The target is a blue (type 1) copper domain-containing protein from Dokdonella.

Target sequence: MKTRIALLAASLLAPACVWAANHNVTVGGSAGNVFTPSSLDVQVGDTVTFSNAGGFHNVASTNQDPGAGFTFRCAVDCTSDNAGSNASWTAVITIPASAGHADIPYLCEVHGQQMSGVLRVTNPVSLQSFSID

Starting minibinder sequence: QKIEDHLPELQGMTPDELIARMKKLADDYGFSLDIDEDKGNYEFVMYDAKKNITYRMHFKEINAQ

A model of the two together, with the target as the first chain:
């Protein structure tokens, strides 16, 4: 087992390995003008995949506060073709560190608040100090 | 097993997982537990009344502002 010593030394330089998860959200389709699920708990580094299952939709964060740390607006893509589409589009966002510990509301801009959801962002924890008295 | 032997498993948990695990640890060891939460900071104080030993742990959410 001599190779384990070298691997242990290399791991002393790495932060804890955080598993990033992907979350799927179905946009519209047979469920109607809704996001399914409409509430997600996510962590920094996770991805959210929005997939249009039918209807003319986009997905846009509604957080207007510049200090909120993360906004998005997606349909065919999240940059230039993001106002809405009835295509079977898929858009992926990554939860950045700037999202912080926050709830990020979003909606379909075509259908307004009746078609809305929320991302509940938390961060993993890191030990800062430990003492024994 | 000492309390400090559990510290590596706590690294990288979500806040809800951390709180649940700390409650479980305190119960398993028969320690009292006090939790203080403030804007992504988590202070845990465990007390071993039999030995009069206090354990203090501070965790912070990675990338909290």

All structures and binding outcomes described here are inferred by computation, not observed in experiments.

## Step 1: Position 59

The first edit changes the binder's phenylalanine 59 to histidine. In the third strand, the phenyl ring rests against target Val125, Ser126 and Leu127. The variant comes out behind the starting design in the prediction and has no reliable bound arrangement. A polar imidazole probably suits this largely hydrophobic patch poorly. The starting design remains the current lead.

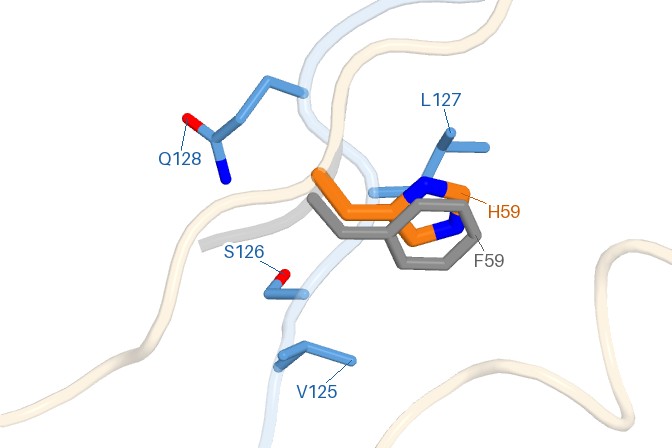
Phenylalanine 59 to histidine, with the old side chain in gray, the new one in orange and target Val125 through Gln128 in blue. Dashes in these pictures mark polar contacts in a single prediction; the discussion ignores those that don't recur across predictions.

## Step 2: Positions 58 and 62

Histidine 58 to methionine is paired with isoleucine 62 to histidine. His58 lies against target Gln128, and Ile62 against target Pro124, Val125 and Ser126. The prediction puts the pair level with the current lead, and it is not kept. Both positions lose their packing, and binder Gln11 loses its hydrogen bond to target Ser126. Their backbone hydrogen bonds to target Gln128, Ser129 and Pro124 survive, suggesting that the main chain matters most here.

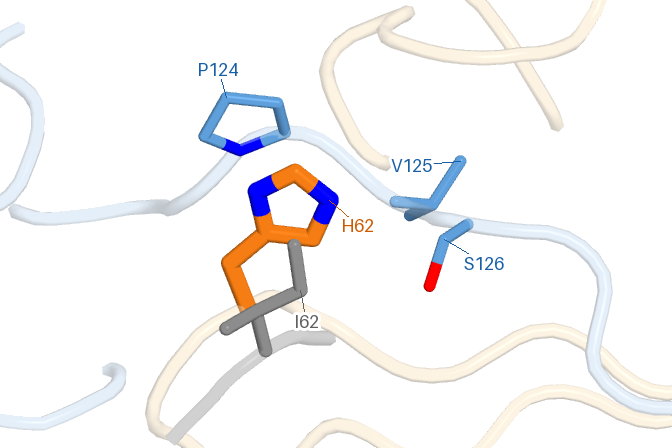
Isoleucine 62 to histidine, beside target Pro124, Val125 and Ser126.

## Step 3: Position 10

Leucine 10 to valine shortens a residue in the binder's first helix that only grazes target Val125. This design comes out ahead in the prediction and becomes the current lead. Valine touches the target just as lightly, so the contacts do not explain the gain.

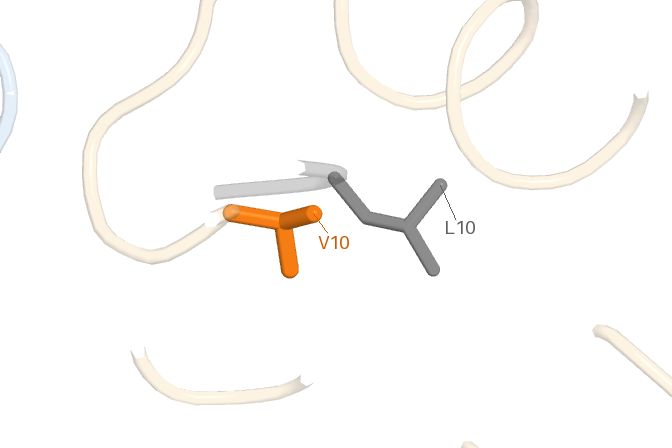
Leucine 10 to valine, with no target residue near enough to draw.

## Step 4: Positions 56 and 61

Arginine 56 to lysine and glutamate 61 to aspartate both preserve charge. Arg56 pairs through its backbone with target Ser131, while Glu61 hydrogen-bonds to target His101 and Asn123 and lies against Thr122. The variant falls far behind in the prediction, with no dependable placement on the target. Aspartate may be too short to reach glutamate's partners, although either edit could be responsible.

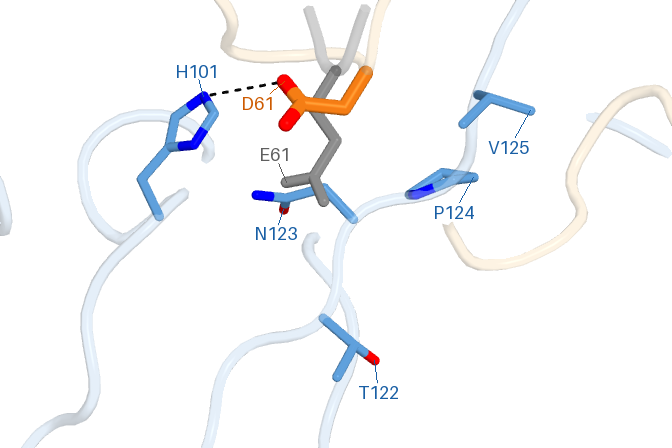
Glutamate 61 to aspartate, near target His101, Thr122 and Asn123.

## Step 5: Position 4

Glutamate 4 to lysine reverses the charge of a first-helix residue that leans on target Phe130. The prediction places this variant behind the current lead and yields no trustworthy complex. Contact with an uncharged ring does not readily explain why.

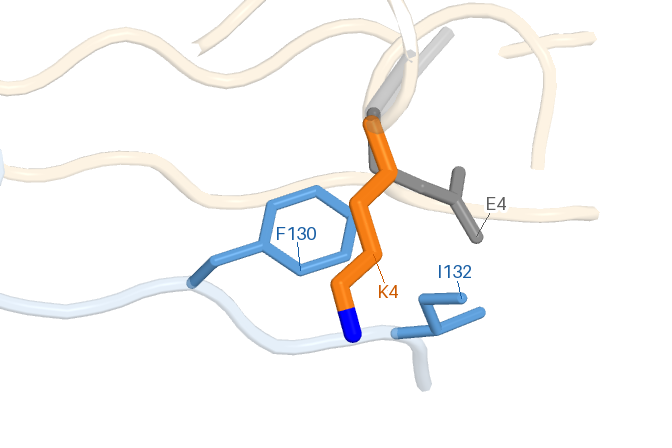
Glutamate 4 to lysine, overlaid on the earlier design's pose near target Phe130 and Ile132.

## Step 6: Position 39

Lysine 39 to serine trims a binder loop residue that just brushes target His101. In the prediction the edit comes out behind, and the binder's placement becomes uncertain. So faint an original contact leaves the cause unclear.

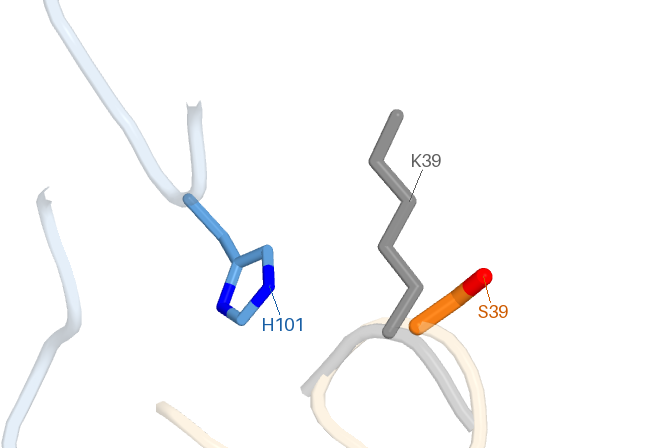
Lysine 39 to serine, superimposed on the earlier pose beside target His101.

## Step 7: Positions 59 and 61

Phenylalanine 59 to tyrosine accompanies glutamate 61 to serine. Phe59 covers target Val125 through Leu127, and Glu61 bonds to target His101 and Asn123. Together the edits come out far behind in the prediction, without a credible bound structure. Tyrosine may push a hydroxyl into a hydrophobic patch, and serine is probably too short to keep glutamate's bonds, but their effects cannot be separated.

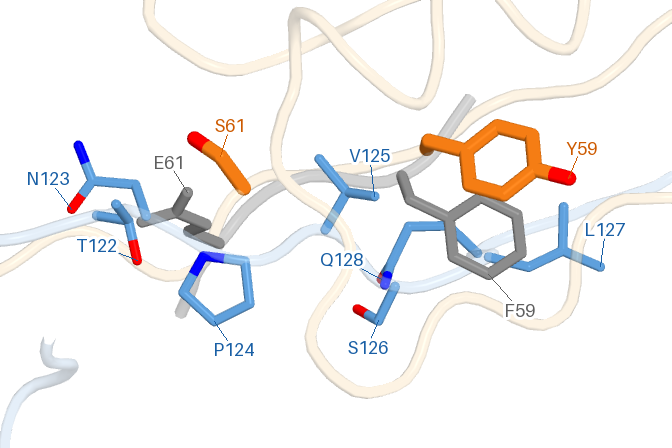
Phenylalanine 59 to tyrosine and glutamate 61 to serine, along target Thr122 through Gln128.

## Step 8: Positions 57 and 65

This step combines methionine 57 to glutamate with glutamine 65 to arginine. Met57 presses against target Phe130, whereas the terminal Gln65 hardly reaches target Ala97. The prediction leaves the design far behind, with no settled binding mode. Placing a carboxylate against an aromatic ring is a plausible cause, though the arginine may contribute.

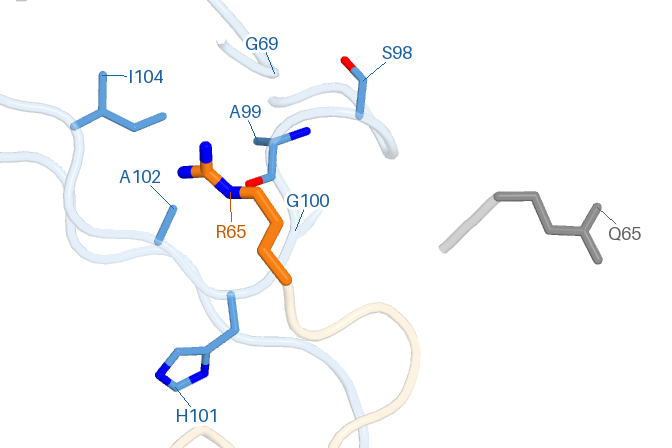
Glutamine 65 to arginine, laid onto the earlier pose near target Ser98 through Ala102.

## Step 9: Position 14

Threonine 14 to methionine alters a binder loop residue that contacts target Gln43. The variant comes out ahead in the prediction, and Met14 joins Val10 in the current lead. Methionine keeps the old contact and extends to target Thr122, Asn123 and Pro124. Its long, flexible side chain appears to cover enough surface to outweigh a lost contact between binder Pro15 and target Val125.

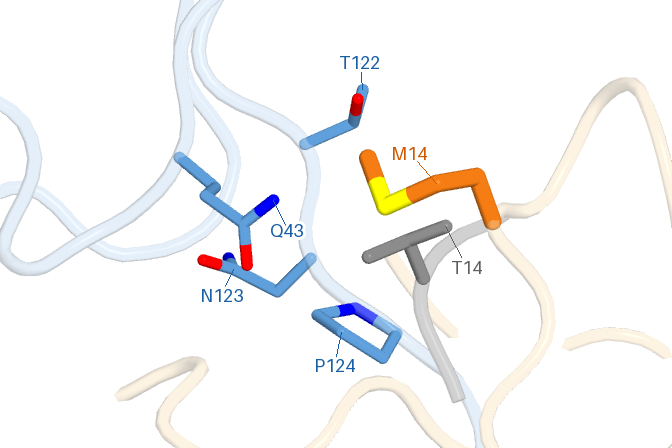
Threonine 14 to methionine, among target Gln43, Thr122, Asn123 and Pro124.

## Step 10: Positions 40 and 61

Glycine 40 to lysine is combined with glutamate 61 to serine. Gly40 sits in a loop at the fringe of target His101, one of Glu61's hydrogen-bond partners. The pair ends up behind in the prediction. Binder Lys39 and Lys40 now lie against His101, and Pro15 regains target Val125, but Ser61 makes only glancing contacts. The added packing apparently cannot replace the lost hydrogen bonds, and removing glycine may carry its own cost.

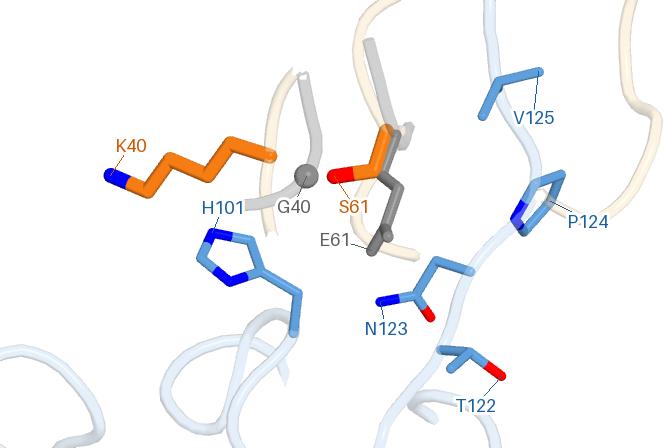
Glycine 40 to lysine and glutamate 61 to serine, around target His101 and Asn123.

## Step 11: Position 64

Alanine 64 to serine adds a hydroxyl where the binder has no consistent target contact. The prediction is essentially unchanged, so alanine stays. Serine merely skims target Gly100, His101 and Asn123, probably too lightly to matter.

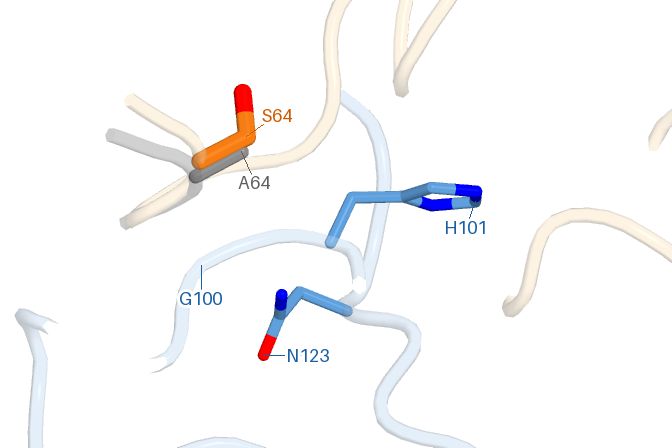
Alanine 64 to serine, near target Gly100, His101 and Asn123.

## Step 12: Positions 60 and 62

Lysine 60 to arginine comes with isoleucine 62 to glutamate. The original side chains touch target Gln128 and Ser126, respectively. This variant draws level in the prediction and is not carried forward. Arg60 reproduces lysine's contacts, while Glu62 gives up Ser126 and gains a backbone hydrogen bond to target Asn123. Both keep their main-chain pairing, which may explain the tolerance.

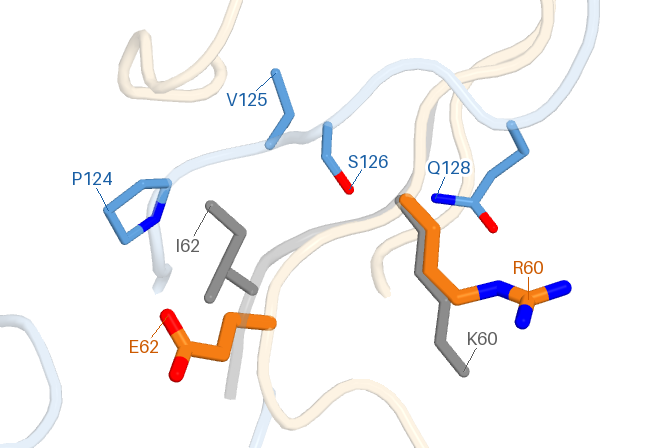
Lysine 60 to arginine and isoleucine 62 to glutamate, beside target Pro124, Ser126 and Gln128.

## Step 13: Positions 13 and 62

The edits are methionine 13 to phenylalanine and isoleucine 62 to leucine. Met13 shares a backbone hydrogen bond with target Val125; Ile62 shares one with target Pro124 and touches Ser126. The result lands far behind in the prediction, and no convincing complex emerges. Since position 62 accepts other replacements, suspicion falls on the rigid ring at 13, which might distort its loop, but that edit is not tested alone.

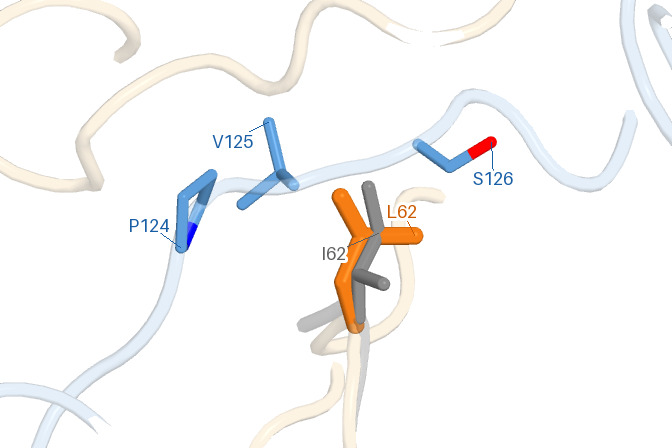
Isoleucine 62 to leucine, overlaid on the earlier pose by target Pro124, Val125 and Ser126.

## Step 14: Position 4

Glutamate 4 to glutamine neutralizes the binder side chain next to target Phe130. It comes out neither ahead nor behind in the prediction, and glutamate is retained. Gln4 keeps the contact, and binder Ile3 now meets the same ring. Negative charge thus seems dispensable, so lysine's earlier setback may reflect its positive charge or length.

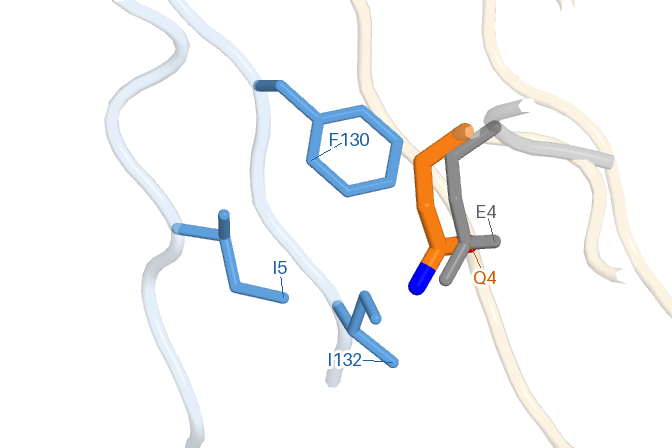
Glutamate 4 to glutamine, with target Ile5, Phe130 and Ile132.

## Step 15: Position 40

Glycine 40 to glutamine adds a side chain where the binder scarcely meets target His101. The prediction puts it behind the current lead. Glutamine gains no firm contact, while binder Glu61 loses its packing against His101 and a hydrogen bond to target Asn123. Glycine may leave room for Glu61 to settle, which would also fit the result with lysine here.

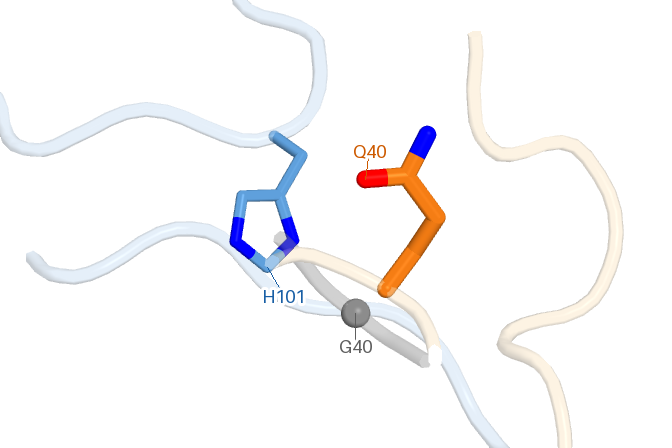
Glycine 40 to glutamine, next to target His101.

## Step 16: Position 62

Isoleucine 62 to valine shrinks a residue that touches target Ser126 and pairs with the backbone of Pro124. The two designs are about even in the prediction, so the current lead stands. Valine preserves both interactions, suggesting that the extra carbon adds little.

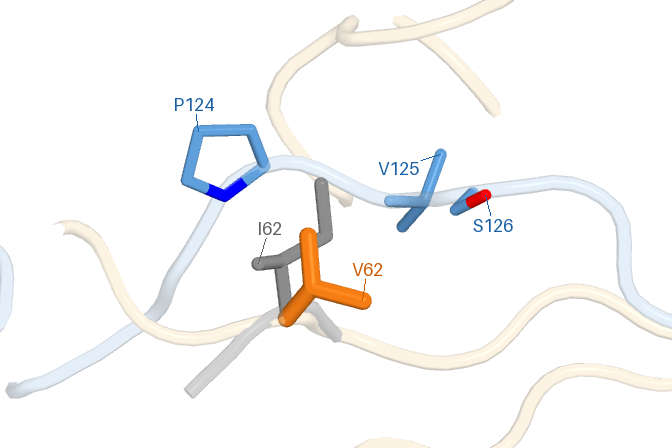
Isoleucine 62 to valine, against target Pro124, Val125 and Ser126.

## Step 17: Position 60

Lysine 60 to leucine removes a charge from a strand residue that lies along target Gln128 and pairs with the backbone of Ser126. The prediction shows a near tie, and lysine remains. Leucine makes the same contacts, so an aliphatic stretch probably suffices.

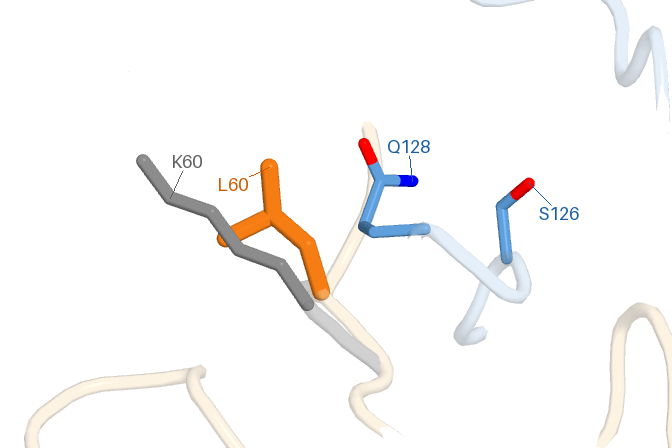
Lysine 60 to leucine, beside target Ser126 and Gln128.

## Step 18: Positions 63 and 65

Asparagine 63 to tyrosine and glutamine 65 to leucine alter the binder's tail. Asn63 lightly brushes target Val44, Ala97 and Gly100, and Gln65 has no lasting contact in the current lead. The pair comes out ahead in the prediction and is kept. Tyr63 settles against all three residues and target Asn123, while Leu65 finds no steady partner. The broad aromatic ring plausibly fills space that asparagine leaves open, although neither edit's contribution is isolated.

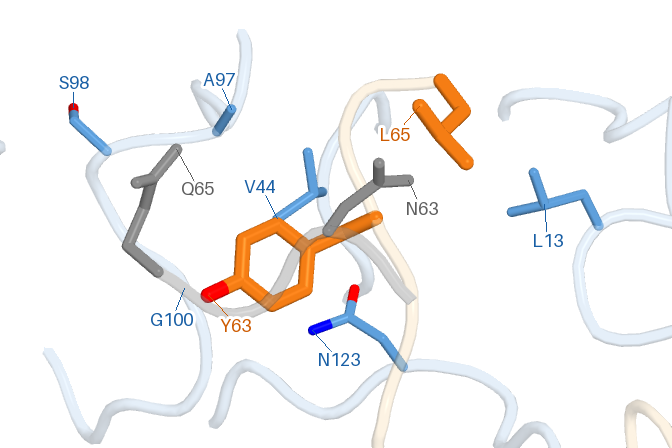
Asparagine 63 to tyrosine and glutamine 65 to leucine, with target Val44, Ala97, Gly100 and Asn123.

## The resulting design

The best design overall carries leucine 10 to valine, threonine 14 to methionine, asparagine 63 to tyrosine and glutamine 65 to leucine. It comes out far ahead of the start in the prediction, with a confidently modelled interface.

Final sequence: QKIEDHLPEVQGMMPDELIARMKKLADDYGFSLDIDEDKGNYEFVMYDAKKNITYRMHFKEIYAL

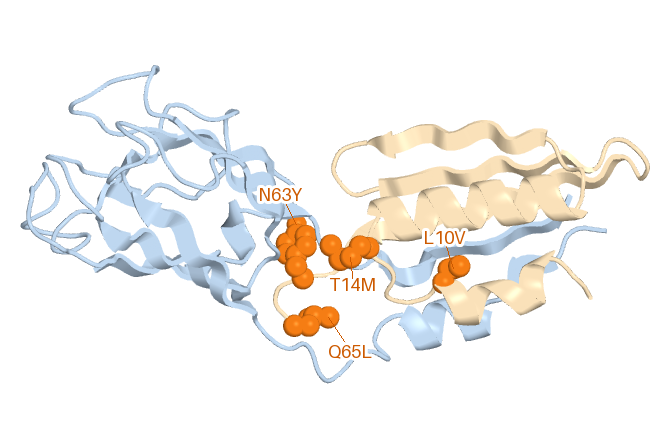
The final complex, with the target in pale blue, the binder in pale orange and side chains that differ from the start as orange spheres.

The predictions favor a binder whose residues 54 to 62 pair, backbone to backbone, along target Pro124 through Asp133, while binder Gly12 and Met13 also bond to the main chain of target Val125. Hydrophobic side chains support this pairing: binder Phe59 against target Val125 and Leu127, and binder Leu7, Tyr55 and Met57 against target Phe130. Glutamate at binder position 61 appears to supply the reach needed for target His101 and Asn123, with glycine preferred nearby at 40.

At the binder's edges, the predictions favor a long nonpolar side chain at 14, tyrosine at 63 together with leucine at 65, and, for unclear reasons, valine at 10. Positions 58, 60, 62 and 64 tolerate some variation without gain. The changes to avoid are histidine at 59, lysine at 4, serine at 39 and glutamine at 40. On the weaker evidence of paired edits, the predictions also disfavor a shorter side chain at 61, tyrosine at 59, a negative charge at 57 and an aromatic ring at 13.